# Designing a minibinder against shikimate kinase

A methionine in a loop of shikimate kinase from Bacillaceae marks the site studied here, where it touches two of the three helices of an 80-residue minibinder. All structures and binding outcomes below are computed predictions, and none comes from an experiment.

Target sequence: MATIYLIGFMGAGKTEIGKVLGVKSGYDVIDMDDQIEKAENMQIKDIFNQFGEIYFRMKETEILKEIGVASSIVTTGGGVILKDENRQFLKENGTVVFLQCEPEVIVNRLKGDLTRPLIKEKSLSEIVDMYHARLPIYLECADIVIDTTNLTIEEATELIIERINIT

Starting binder: SLERERKVQRIKEEVKAQYSHLLMQAATLGSDKLADQALSEVDAETRKLIAENGLTEEDFKEAYDFIFNFFLELIVEYNQ

Folding the sequences together gives this model.
């Protein structure tokens, strides 16, 4: 099996689904943010503070290419999809799974599942606009799209396994 | 009451000031790990300040929602 890349918006469930998928498949789970921290021997916040965003994005691409030869499940940072070089690498080096989720659900997940978030209408509208502006990039990059809006982590994971036939 | 409202507003501004840089980093990078860390710390600090001021769970939710909406604004600003 080639490498499985999980892509999606921040809050889409990449980490939790990646963990469960790793348990069920027996494959290693590699978090890109963890790998960047290990390679730099620095926390991401300190990398950003000391060297800035451009440096972080360069290292993100370097790490993506270094870990992409391993048969594993890779959970990607939300910004990975934004760089064309990264998108081309993903498409050429593994199975890309987009964890799609409606933006209101994403916002609720980020908030930590408190009852009915009191989110400003304008803030939600702007997130929805951002989401729709980015959606085509995710869809073009993905081999498989899993809509997790109404799925549990277990249900989403089972659907991924079915679609890529890894067990 | 006006005293309660002033306390809540002060807490909102203090937590926002304390965590604005970390929240901006999480928004800029799109990192689930960093976002979870930042929001957990915001939650804990806000709860601490609410309790220290004798305020209620409703006051906590108001203050937390203020910070969370600020985070959403950062996501839009720095992820575009």
């Amino acid at each position: 099996m080639a490498t499985i890349y999980l892509i999606g918006f921040m809050g889409a469930g990449k980490t939790e689904i990646g963990k469960v998928l790793g348990v069920k498949s027996g494959y290693d789970v590699i978090d890109m943010d963890d790998q960047i921290e290990k390679a730099e021997n620095m926390q991401i916040k300190d990398i950003f503070n000391q060297f800035g965003e451009i440096y972080f994005r360069m290292k993100e691409t370097e790490i993506l290419k270094e870990i992409g030869v391993a048969s594993s499940i890779v959970t990607t940072g939300g910004g990975v999809i934004l760089k064309d070089e990264n998108r081309q690498f993903l498409k050429e080096n593994g199975t890309v799974v987009f964890l799609q989720c409606e933006p209101e659900v994403i916002v609720n997940r980020l908030k930590g599942d408190l009852t009915r978030p009191l989110i400003k209408e304008k803030s939600l509208s702007e997130i929805v606009d951002m989401y729709h502006a980015r959606l085509p990039i995710y869809l073009e990059c993905a081999d498989i799209v899993i809509d997790t809006t109404n799925l549990t982590i277990e249900e989403a994971t089972e659907l991924i396994i079915e679609r890529i036939n890894i067990t | 009451s006006l005293e309660r409202e002033r306390k809540v507003q002060r807490i909102k501004e203090e937590v926002k000031a304390q965590y604005s840089h970390l929240l901006m980093q999480a928004a800029t990078l799109g990192s689930d790990k960093l976002a979870d860390q930042a929001l957990s710390e915001v939650d804990a600090e806000t709860r601490k300040l609410i309790a220290e001021n004798g305020l209620t769970e409703e006051d906590f939710k108001e203050a937390y929602d203020f910070i969370f909406n600020f985070f959403l604004e950062l996501i839009v600003e720095y992820n575009q």

The binder's first helix lies against the target's Lys45 and Phe48. A short loop leads into the second helix, which begins beside that methionine, Met10, and the third helix runs along the target's Val107, Lys111 and Ile127. Every mutation is in the binder, and each mutant is made from and compared with the best design so far.

1. Phe71Tyr leaves predicted binding about the same. Either ring, on the third helix, only grazes the target's Met10, and the added hydroxyl finds no partner there. The starting design is retained.

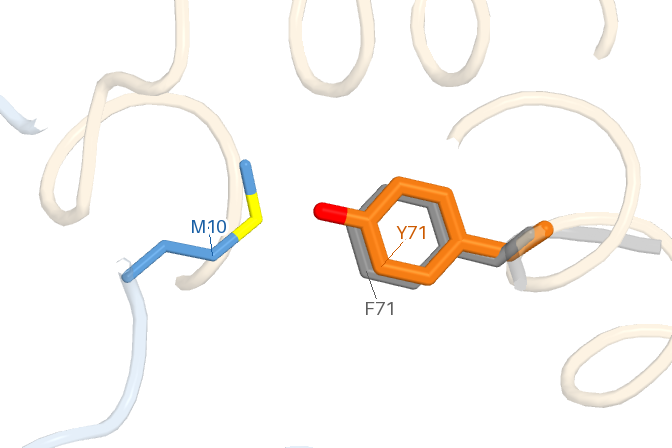
Phe71Tyr beside target Met10, with the old side chain in gray, the new one in orange and target residues in blue. Throughout, dashed lines are the polar contacts of just the one model drawn; some don't hold up in repeat predictions, and the text doesn't count them.

2. Lys61His is predicted to bind better. The lysine, on the third helix, brushes the target's Thr115, whereas the histidine packs against its Arg116. Binder Glu58 and Asp65 gain salt bridges to that arginine, and Asp65 also meets target Ile119, although binder Asn69 loses its hydrogen bonds to the target backbone. Removing a positive charge probably makes this surface more hospitable to arginine. His61 is carried forward.

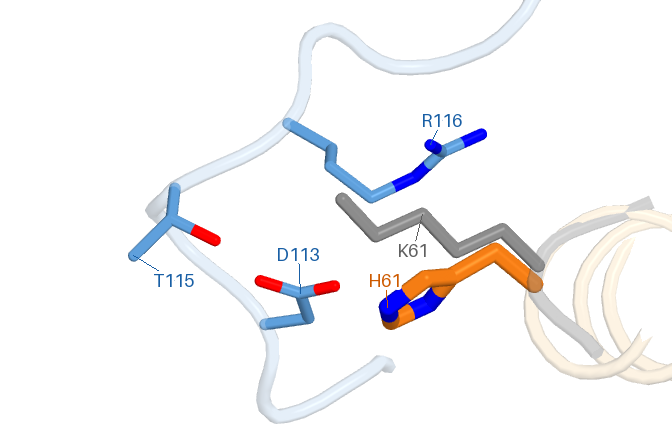
Lys61His with target Asp113, Thr115 and Arg116.

3. With Ser31Gly/Leu39Phe, predicted binding is worse. Glycine removes the hydrogen bond from the binder's loop to target Asp33, and on the second helix Phe39 loses leucine's light touch on target Leu110. The salt bridge from binder Asp32 to target Lys14 also disappears. A more flexible loop may be responsible, but the two mutations cannot be separated, and both are dropped.

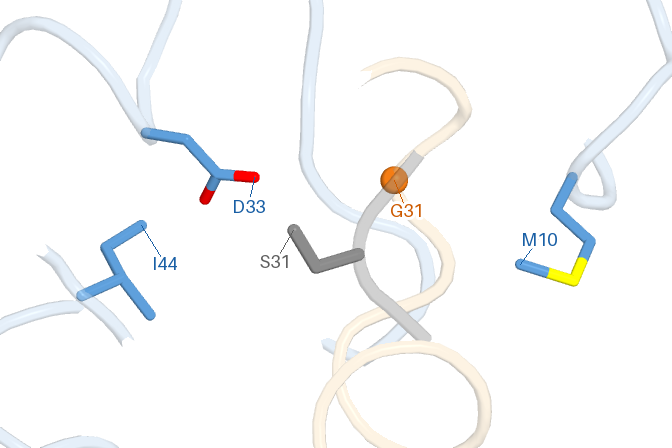
Ser31Gly with target Met10, Asp33 and Ile44.

4. His61Gln/Asn69Tyr makes little difference to predicted binding. Glutamine still packs against target Arg116 and adds a hydrogen bond to it. Further along the third helix, tyrosine turns a marginal contact into packing with target Ile119 and Glu121 and a hydrogen bond to the Ile119 backbone. Losses elsewhere, including binder Glu58's salt bridge to Arg116, may cancel these gains. Neither mutation is kept.

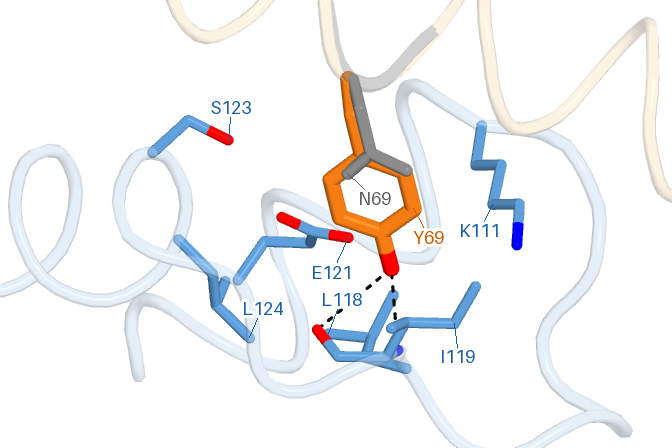
Asn69Tyr with target Leu118, Ile119, Glu121 and Ser123.

5. Ser31Phe is predicted to bind worse. The ring contacts the target's Asp33, Ile44, Phe56 and Gly77, but it cannot replace serine's hydrogen bond to Asp33. Binder Leu29 loses its backbone hydrogen bond to target Arg57, and binder Lys33 trades a salt bridge with target Glu37 for one with Asp31. The extra packing apparently fails to repay the disturbed polar contacts, so serine stays.

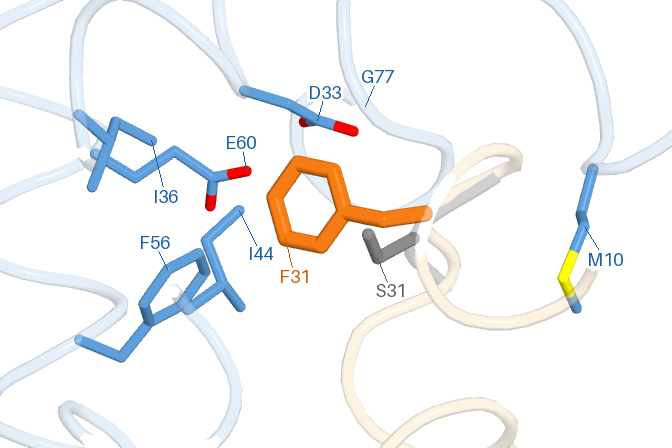
Ser31Phe with target Asp33, Ile44, Phe56 and Gly77.

6. Thr28Ile/Gly30Leu improves predicted binding. At the end of the first helix, isoleucine keeps threonine's packing against target Phe48 and Glu53 and its backbone hydrogen bond to Arg57. In the loop, leucine preserves glycine's backbone hydrogen bond with target Gly78 and adds packing against Gly78 and Gly79. Binder Asn79 now packs against target Arg134, while some third-helix contacts with Leu118 and Ile119 lapse. Greater nonpolar burial could explain the gain, though neither mutation is tested alone. Both join His61 in the best design so far.

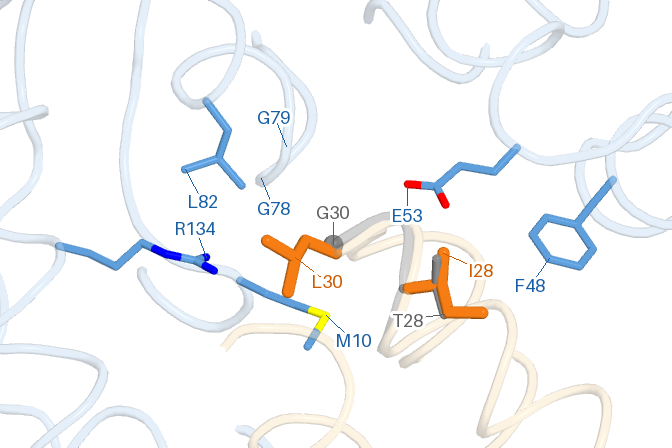
Thr28Ile/Gly30Leu with target Phe48, Glu53, Gly78 and Gly79.

7. Leu30Gln is predicted to bind about as well. Glutamine retains the backbone hydrogen bond and packing with target Gly78 but no longer reaches Gly79, and binder Asp36 comes near the like-charged target Glu16. Position 30 thus seems to accept a polar side chain as well as a nonpolar one. Leucine remains.

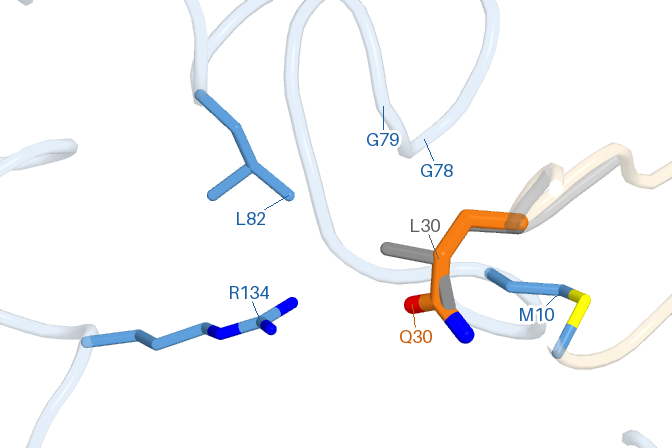
Leu30Gln with target Gly78, Gly79 and Leu82.

8. Predicted binding is essentially unchanged by Asn69Arg. Asparagine only skims target Ser123, whereas arginine packs against Glu121 and forms a salt bridge with it. Binder Phe68 also regains contact with target Leu118. A salt bridge at the edge of an interface competes with water, which may explain the lack of benefit. The mutation is set aside.

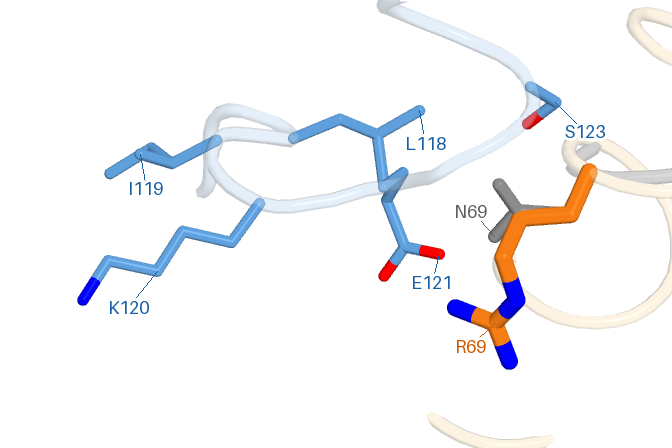
Asn69Arg with target Ile119, Lys120, Glu121 and Ser123.

9. Thr46Ile has no appreciable effect on predicted binding. Neither residue at this second-helix position makes lasting contact with the target, so the added hydrophobicity has no partner across the interface. Threonine is retained.

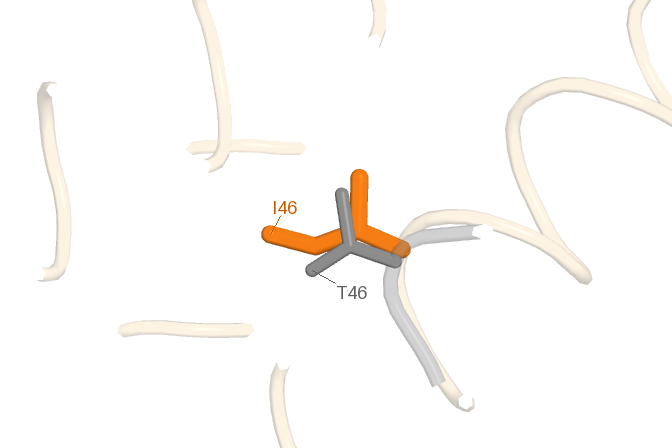
Thr46Ile, with no target residue near enough to be drawn.

10. For His21Asn/Asn79Gln, predicted binding again holds level. On the first helix, asparagine takes over histidine's hydrogen bond to target Asn49. Near the binder's C-terminus, glutamine reproduces asparagine's packing against target Met130 and Arg134 and its hydrogen bonds to Arg134. Binder Gln25 loses its hydrogen bond to the backbone of target Lys45, at no evident net cost. Neither substitution is adopted.

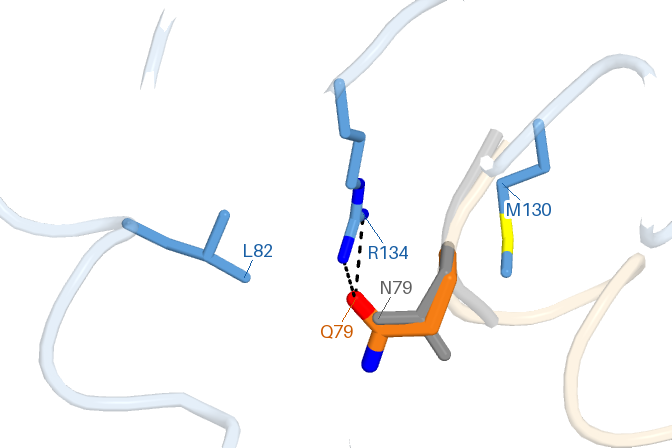
Asn79Gln with target Leu82, Met130 and Arg134.

11. Leu34Phe/Glu58Trp is predicted to bind worse. Phenylalanine, on the second helix, packs against target Ile44 and Lys45 just as leucine does, but binder Gln25 loses its contacts with Lys45. At position 58, neither glutamate nor tryptophan steadily touches the target in this comparison. The larger ring at 34 may displace Gln25, although the contacts do not establish which mutation is costly. Both are discarded.

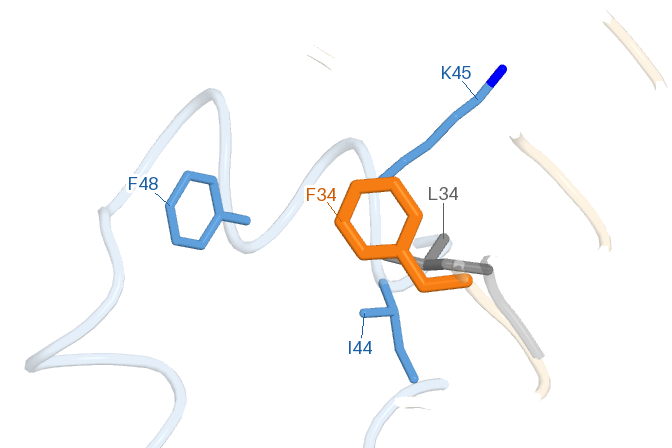
Leu34Phe with target Ile44, Lys45 and Phe48.

12. Predicted binding worsens with Leu29Phe/Glu73Asn. At the tip of the first helix, phenylalanine extends leucine's packing from target Phe48 and Phe56 to Ile44 and Glu53, but the backbone hydrogen bond to Arg57 is lost. On the third helix, Asn73 forms a hydrogen bond to target Ser123, which glutamate only grazes. The ring may push the backbone out of position, though its effect is not isolated. The pair is not kept.

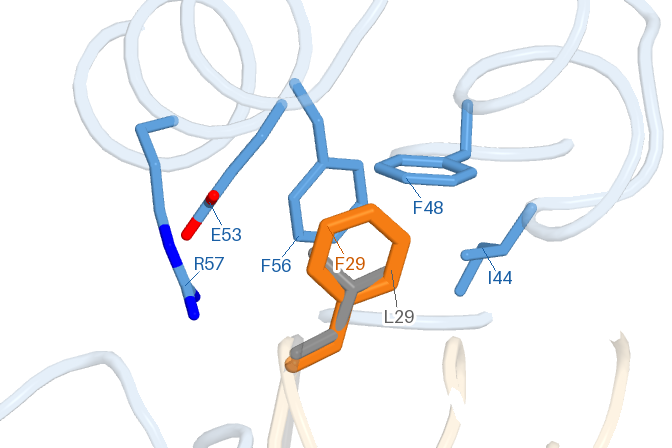
Leu29Phe with target Ile44, Phe48, Glu53, Phe56 and Arg57.

13. Lys33Tyr/Tyr64Leu is predicted to bind worse. On the second helix, tyrosine keeps lysine's packing but replaces its salt bridges to target Asp34 and Glu37 with a hydrogen bond to Glu37. On the third, Leu64 loses tyrosine's hydrogen bond to the backbone of target Lys111. Binder His61 also leaves target Arg116, while binder Asn69 gains contacts with target Leu118 and Ile119. Either mutation's lost polar contacts could account for the decline, and both are dropped.

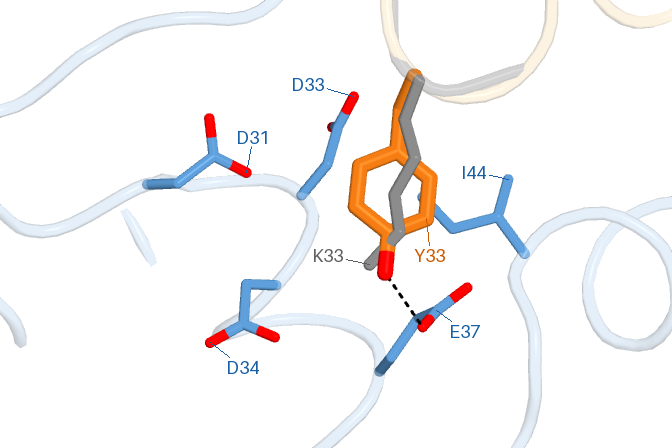
Lys33Tyr with target Asp33, Asp34 and Glu37.

14. Gln25Met produces little change in predicted binding. Methionine preserves the first helix's packing against target Lys45 and Phe48 while giving up hydrogen bonds to Asn49 and the Lys45 backbone. Those bonds appear dispensable, or else nonpolar contact compensates for them. Glutamine stays.

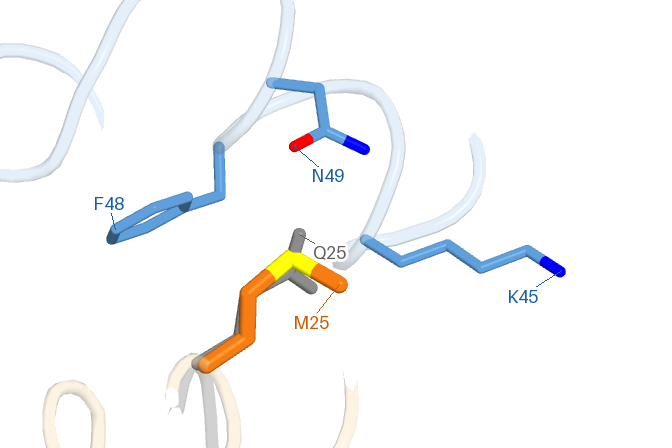
Gln25Met with target Lys45, Phe48 and Asn49.

15. Ser31Tyr is predicted to bind far worse. Serine donates a hydrogen bond to target Asp33, but the tyrosine mutant yields no reliable bound arrangement, so its contacts cannot be described. Together with the glycine and phenylalanine mutants, this suggests a position that needs both small size and a well-placed hydroxyl. Serine is retained.

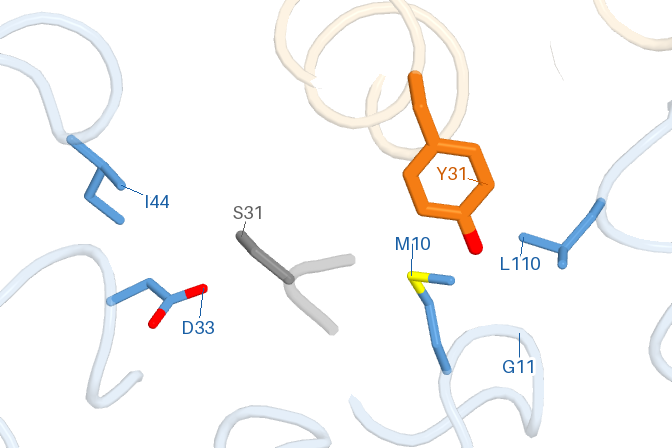
Ser31Tyr laid onto the earlier design's pose, with target Met10, Gly11, Asp33, Ile44 and Leu110.

The best design overall is mutant 6, carrying Thr28Ile/Gly30Leu/Lys61His. It is predicted to bind far better than the starting design, and its interface is modelled with confidence.

Final binder: SLERERKVQRIKEEVKAQYSHLLMQAAILLSDKLADQALSEVDAETRKLIAENGLTEEDFHEAYDFIFNFFLELIVEYNQ

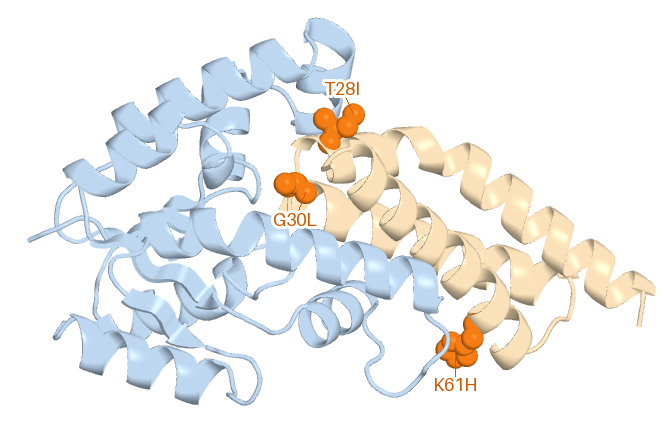
The final complex, with the target in pale blue, the binder in pale orange and side chains that differ from the start as orange spheres.

Against this target, the predictions favor a closely fitted stretch from binder position 28 to 34. Ile28 and Leu29 cover target Phe48, leucine or glutamine at 30 lies against Gly78, and backbone hydrogen bonds reach Arg57 and Gly78. The clearest preference is for serine at 31, facing target Asp33. Binder Asp32 complements target Lys14, and binder Lys33 complements target Asp34 and Glu37.

On the third helix, the predictions favor an uncharged polar residue such as histidine at 61, beside target Arg116, with Tyr64 and the acidic Asp65 engaging target Lys111. Binder Phe68, Leu72, Ile75 and Val76 supply nonpolar packing from target Val107 to Met130, and an amide at 79 meets Arg134, although those nonpolar residues are never varied. Positions 21, 25, 46, 69 and 71 tolerate the substitutions tried, without predicted gain. The mutations to avoid are aromatic rings at 31 and, less certainly because they come paired with others, glycine at 31, rings at 29, 33 and 34, and the loss of Tyr64.